Q: The target is a bacterial protein of the pyridoxamine 5'-phosphate oxidase family, with this sequence: MVINEEMKSVIENSAFLTIVTMCPDGSPHPIIVGSGEVEGDHVSVGVYAMKVTSENLKKNDCAMLLAAQKVEGGAKGCRFTGSARVSDGKFIFTATKAEALI

The starting minibinder has 75 residues: GKSKKYKKVAVLQDENGKAYLFDSDGKLIKTVDAPMTLDELIKLAEEYADKYIIINLEDKDSDPVGFSSSAYLFQ

In silico complex, binder last:
């Protein structure tokens, strides 16, 4: 519902995704991860180096996910806000809001 | 020149123009406490990595995540 067909394509064709979580002091903590898999309004990514991100999500599960696909002359972009969790070696983001970032 | 130290970096800029350079694991590499243009942010990122994202943090009041952003440029 939140992630439409075009947004799914942007996410799955991005060279990498950016995940932003909130530190306890209110500062953002971005990480850059590889490709994600989209199912409905969920985006999943394998966990590799998410120590601070994982700790942030235990205290505040709010997150932002950014995707950008390079196209001729620029980029197509999507920004999502929602919630996330890390479980069983997977980072799982649930989008609640989406916007194009072009 | 030197080989790039990182494969990917993120450059975040807050509403006051302060820039933050992070590696892909979210470790802070550098801060620049002065306003930078988009071209300057790109040159900063390119000094460290071949691939990067530029994120402009515009407003983080009242939002549950505490920020708003725009994403720029991959390579």
């Amino acid at each position: 519902m939140v992630i439409n067909e075009e947004m799914k394509s942007v996410i799955e064709n991005s060279a990498f995704l950016t995940i932003v979580t909130m530190c306890p002091d209110g500062s953002p903590h971005p990480i850059i991860v590889g490709s994600g898999e989209v199912e409905g309004d969920h985006v999943s990514v394998g966990v590799y180096a998410m120590k601070v991100t994982s700790e942030n999500l235990k205290k505040n599960d709010c997150a932002m996910l950014l995707a950008a696909q390079k196209v001729e002359g620029g980029a197509k972009g999507c920004r999502f806000t929602g919630s996330a969790r890390v479980s069983d070696g997977k980072f799982i983001f649930t989008a609640t809001k989406a916007e194009a970032l072009i | 020149g030197k080989s790039k130290k990182y494969k990917k970096v993120a450059v975040l800029q807050d509403e006051n123009g302060k820039a933050y350079l992070f590696d892909s694991d979210g470790k802070l590499i550098k801060t620049v406490d002065a306003p930078m243009t988009l071209d300057e942010l790109i040159k900063l990122a390119e000094e460290y990595a071949d691939k990067y994202i530029i994120i402009n943090l515009e407003d983080k009041d009242s939002d549950p995540v505490g920020f708003s952003s725009s994403a720029y440029l991959f390579q």

What is the site like?

A: It lies mostly on the target's strands and is largely hydrophobic, including F16, P28, P30, I32, L66, L101 and I102, with positive charges at K70 and R79. All structures and binding effects discussed here are computed, not measured.

Q: What happens with S24A and Y52F in the binder?

A: The starting design has no reliable placement on the target, so neither loop residue S24 nor Y52, on strand 4, has assignable contacts. Predicted binding is about unchanged. The mutant, with both hydroxyls removed, is equally hard to place, and the start remains the working design.

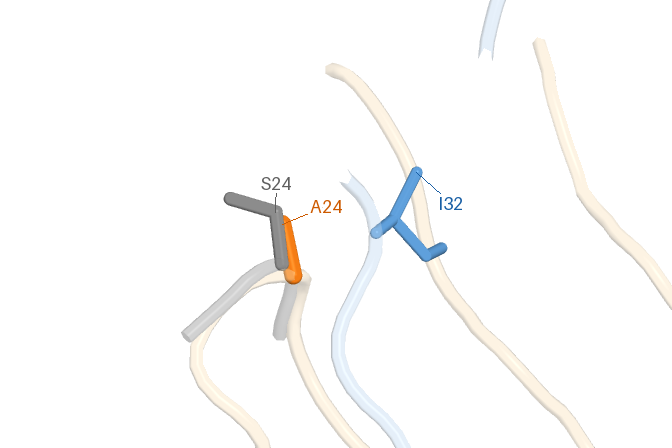
S24A near target I32, with the old side chain in gray, the new one in orange and the target in blue. The close-ups each come from a single predicted structure, whose polar contacts are dashed; a bond that most other predictions lack is treated as absent in the text.

Q: What about K8F on strand 1, with G26Q and S69N in loops?

A: Again there are no starting contacts to go by. This mutant is expected to be a weaker binder. It also lacks a settled position, leaving no structural explanation.

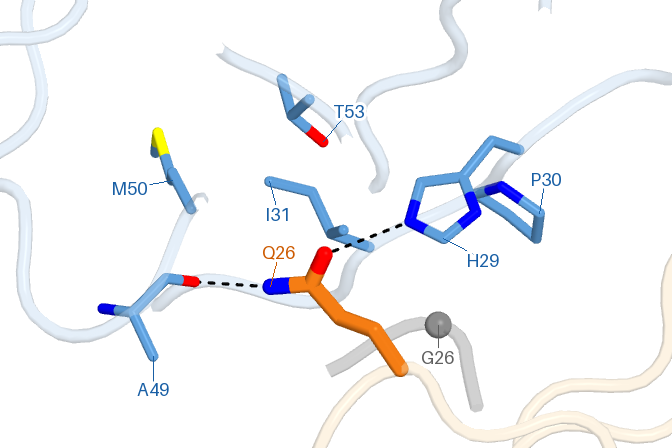
G26Q with target H29, P30, I31, A49, M50 and T53.

Q: And K51E and I53V on strand 4, with E58L in a loop?

A: The old residues have no defined partners. Together these mutations are predicted to boost binding greatly, and the mutant becomes the working design. The binder now docks, with V53 against target T18 and I32, while E51 and L58 make no lasting contact. The smaller valine may fit that patch better, but no mutation can be credited alone.

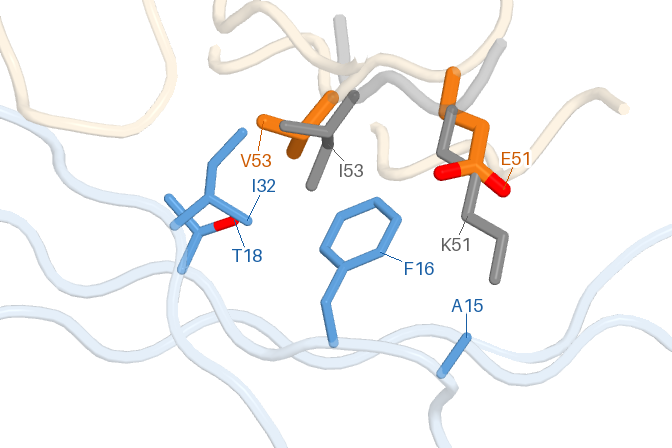
I53V and K51E beside target A15, F16, T18 and I32.

Q: How do V9L and A10G, both on strand 1, fare?

A: V9 grazes target I32, and A10 rests on target P30. The pair is expected to hurt badly, and the binder no longer docks reliably. Glycine removes the contacting methyl and tends to destabilize strands, though the larger leucine could also be responsible.

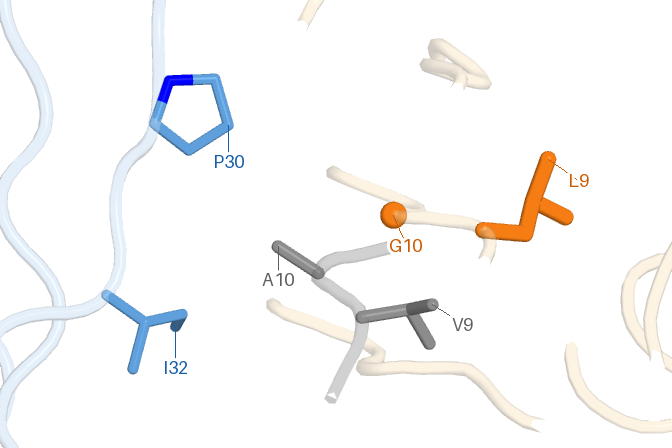
A10G and V9L near target P30 and I32.

Q: What about the loop mutations L57G and S69F?

A: L57 lies against target M64, and S69 just reaches target L101. This mutant is expected to be a much weaker binder. F69 does settle on target L101, but G57 only brushes target R79, the binder shifts, and V53 leaves target I32. The new aromatic contact apparently cannot repay the packing lost elsewhere.

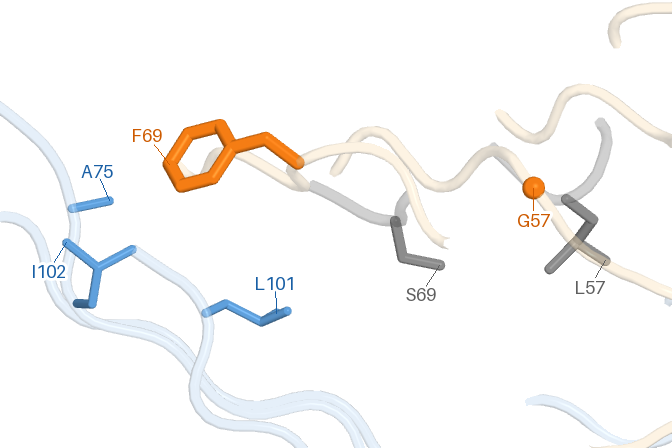
S69F and L57G with target A75, L101 and I102, the old binder overlaid on the new pose.

Q: Suppose K8F is combined with F22L and Y52M?

A: K8 lies across target F16 and I32, F22 on strand 2 covers target P30, and Y52 skims target F16. The set is predicted to diminish binding sharply, leaving no dependable placement. Aromatic rings stack well on proline, so losing the F22 ring is one plausible cause.

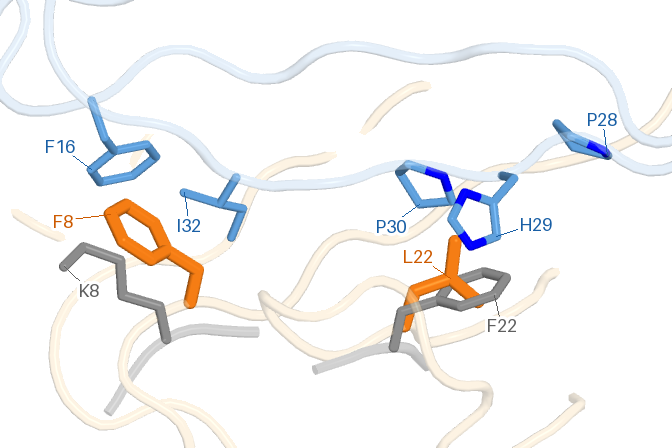
F22L and K8F overlaid on the earlier pose, with target F16, P28, H29, P30 and I32.

Q: What do G66L on strand 5 and A71G on strand 6 do?

A: G66 has no stable partner, while A71 lightly touches target A67, A68 and L101. The pair is expected to hurt. Neither new residue holds a contact, and the binder moves, bringing Y20 onto target P28. Changing where glycine sits may alter the shape of these strands.

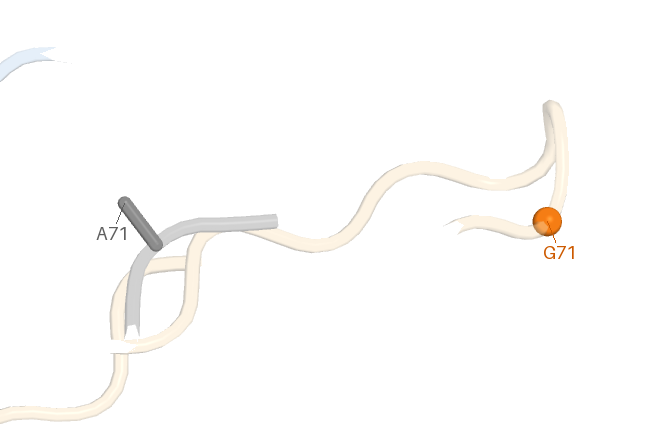
A71G, with the old binder overlaid on the new pose and no target residue close enough to draw.

Q: And K8I with P35N?

A: K8 contacts target F16 and I32, while P35 is in a loop off the interface. This mutant is predicted to diminish binding greatly. I8 keeps the same partners and N35 finds none, but the binder shifts: G26 loses its backbone hydrogen bond to target H29, and V53 loses target I32. A branched side chain may fit less well than flexible lysine, or the loop may need proline's stiffness.

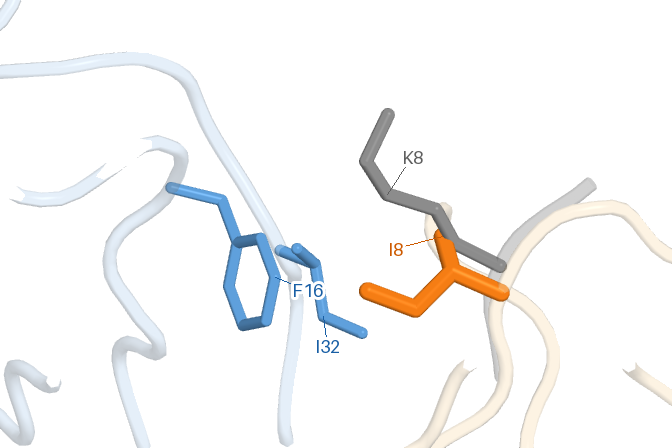
K8I beside target F16 and I32.

Q: What if S24A is paired with P64V?

A: S24 packs against target I32, and their backbones share a hydrogen bond. P64, on strand 5, has no regular contact. This mutant is expected to be a stronger binder and becomes the working design.

A24 keeps only the hydrogen bond, and V64 stays off the target. The binder shifts so that D63 forms a salt bridge with target R79 and V65 meets target F16, while L57 leaves target M64. Removing proline may let strand 5 settle better. Still, S24A could contribute, since its earlier neutral result came with Y52F in a design with no clear placement.

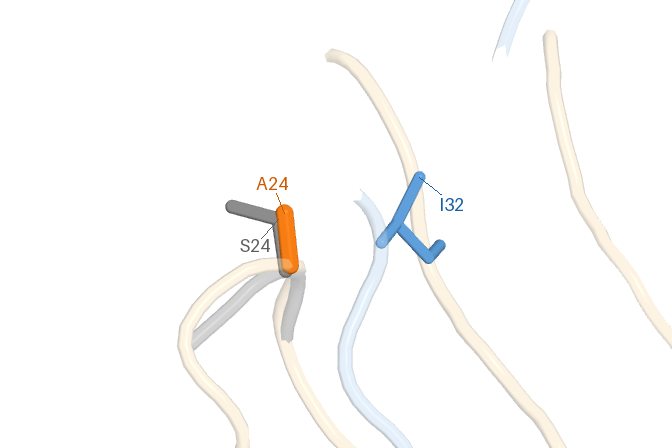
S24A next to target I32.

Q: How about S3P and D23T?

A: Both positions are in loops, without persistent target contacts. The mutations are expected to hurt. The new residues also stay clear, and A10 gains target I32, so the contacts do not explain the loss.

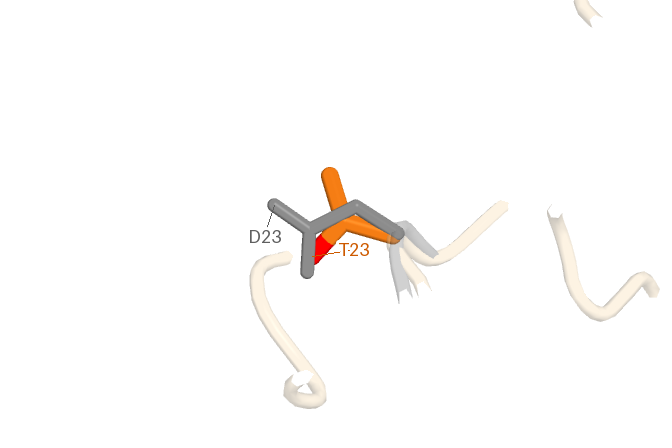
D23T, with no target residue near enough to show.

Q: What comes of G1S, A10I and S68G?

A: A10 sits on target P30, and loop residues G1 and S68 have no steady partners. The mutant is predicted to diminish binding. I10 spreads over target T18, P30, I31 and I32, and Y20 reaches target S27 and P28. However, L12 trades target P30 for V20, V53 loses target I32, and E51 loses target F16, which it touches in the working design. Isoleucine may be displacing its neighbors.

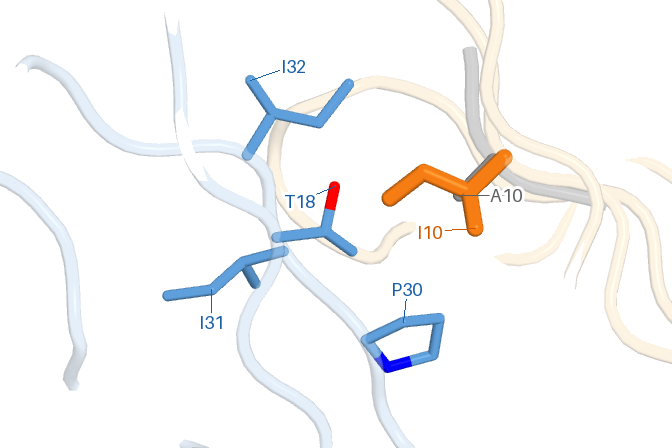
A10I among target T18, P30, I31 and I32.

Q: And A10I with D39E, on helix 1?

A: Of the old residues, only A10 meets the target, at P30. This too is expected to be a weaker binder. I10 covers target P30, I31 and I32, and E39 makes no lasting contact. Despite some gains nearby, L12, E51 and V53 suffer the same losses, again suggesting crowding.

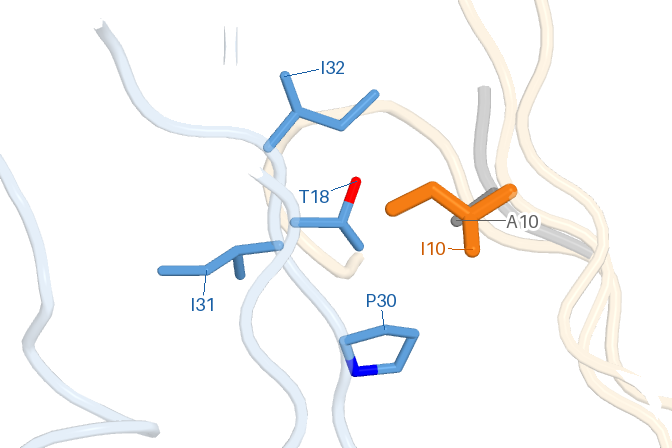
A10I with target T18, P30, I31 and I32.

Q: What about A10I alongside S3P and V32F?

A: A10 has its contact with target P30, while the binder's S3 and V32, on strand 3, have none. The combination is expected to hurt. I10 again reaches target P30, I31 and I32, but E51 loses target F16, and V53 leaves both target T18 and I32. A10I never appears alone, yet the recurring pattern suggests that extra bulk here costs packing on strand 4.

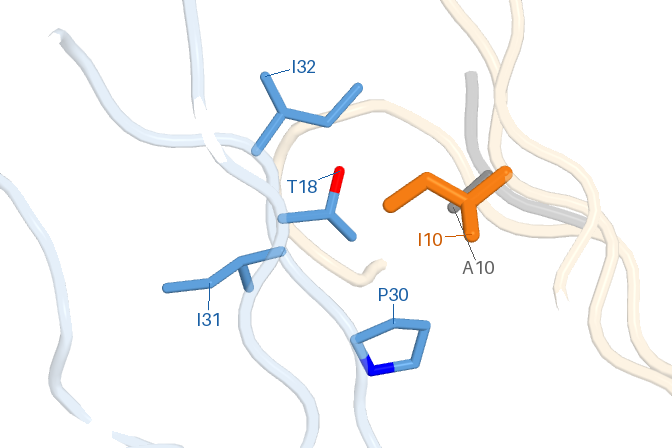
A10I shown against target T18, P30, I31 and I32.

Q: What happens with Y72Q on strand 6 and Q75Y at the C-terminus?

A: Y72 lies on target G74, A75 and I102, and Q75 shares a backbone hydrogen bond with target L101. The pair is predicted to diminish binding severely. Q72 only grazes target G74 and A75, and Y75 disengages. F67 also loses target A15, and F74 loses target L66 and G77. The Y72 ring probably helps seat this end of the binder, though the missing hydrogen bond may matter too.

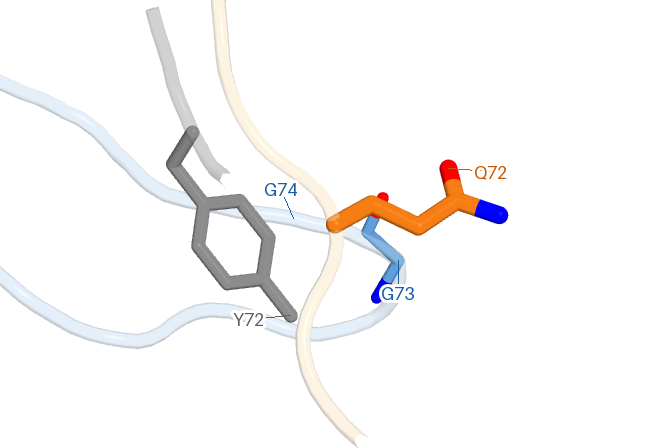
Y72Q near target G73 and G74, with the old binder overlaid on the new pose.

Q: How do E51D, L73I and F74Q fare?

A: E51 touches target F16, and L73 brushes target L101 and I102. F74, just past strand 6, nestles among target L66, G77, C78, R79 and I102. The mutant is expected to be a weaker binder. D51 hardly reaches target F16, I73 and Q74 lose hold, and the binder shifts, with Y72 losing its packing. Polar glutamine is probably a poor substitute for the ring in this largely nonpolar patch.

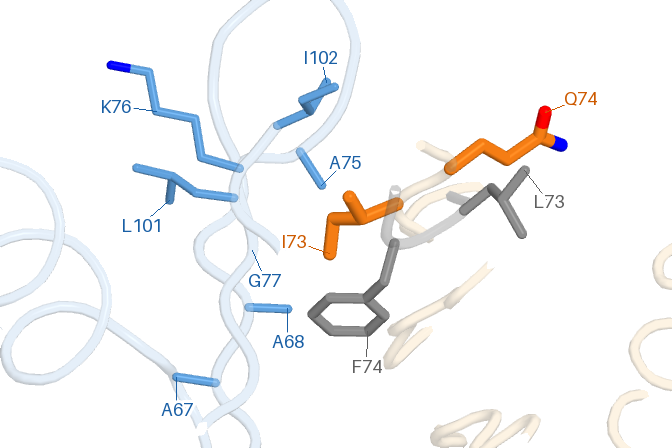
F74Q and L73I with target A67, A68, A75, K76, G77, L101 and I102.

Q: And V53F, D61N and F74Y?

A: V53 rests on target T18 and I32, F74 occupies the patch around target L66, and loop residue D61 has no stable partner. These mutations are expected to hurt greatly, and no reliable placement remains. Phenylalanine may be too large at 53, or tyrosine's hydroxyl may be hard to bury at 74.

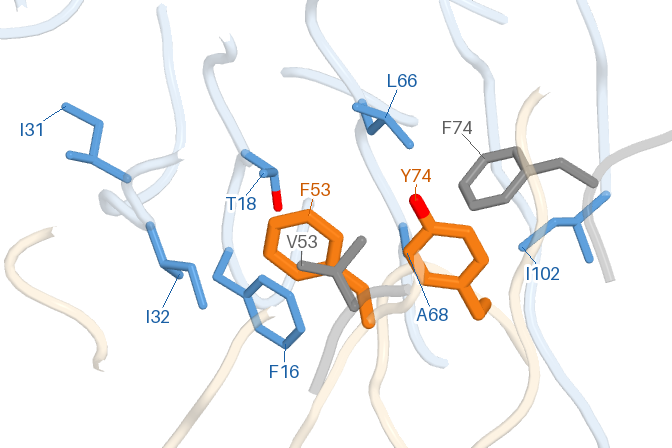
F74Y and V53F overlaid on the earlier pose, with target F16, T18, I31, I32, L66, A68 and I102.

Q: What about E51D, V53R and F74Y?

A: E51 starts on target F16, V53 on target T18 and I32, and F74 in its patch by target L66. This mutant is expected to be a far weaker binder. In a shifted pose, D51 and R53 both meet target F16, and Y74 lies on target K70 instead. D63 stops packing against target R79, and V65 leaves target F16 and A68. A long, charged side chain at 53 and an added hydroxyl at 74 may each be unsuited to the original seats.

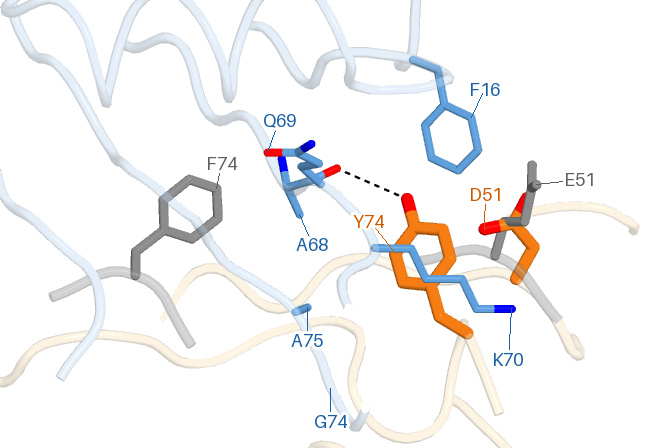
F74Y and E51D with target F16, A68, Q69, K70, G74 and A75, the old binder overlaid on the new pose.

Q: Which design comes out best overall?

A: The one carrying S24A, K51E, I53V, E58L and P64V, which is expected to be a much stronger binder than the start: GKSKKYKKVAVLQDENGKAYLFDADGKLIKTVDAPMTLDELIKLAEEYADEYVIINLLDKDSDVVGFSSSAYLFQ

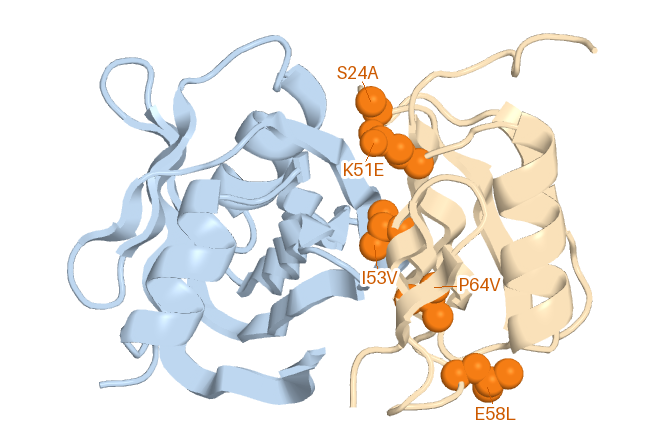
The whole final complex, with the target pale blue, the binder pale orange and side chains that differ from the start as orange spheres.

Q: What does this target want from a binder?

A: The predictions favor a closely fitted, mostly hydrophobic sheet face. The binder's small A10, aliphatic L12 and aromatic F22 gather on target P30. Compact V53 meets target T18 and I32, while K8's long chain, E51, V65 and F67 surround target F16. Aromatic Y72 covers target G74 and A75, and nonpolar F74 sits by target L66 and I102. Polar support comes from D63's salt bridge to target R79, and from backbone hydrogen bonds linking A24, G26 and Q75 to target I32, H29 and L101, respectively.

Because the mutations come in groups, lessons about single positions are inferences. With that caution, the predictions disfavor glycine or bulk at binder position 10, large side chains at 53, added polarity at 74, replacing K8, and losing the rings at 22 and 72. They also disfavor gaining contacts at one position at the expense of packing elsewhere.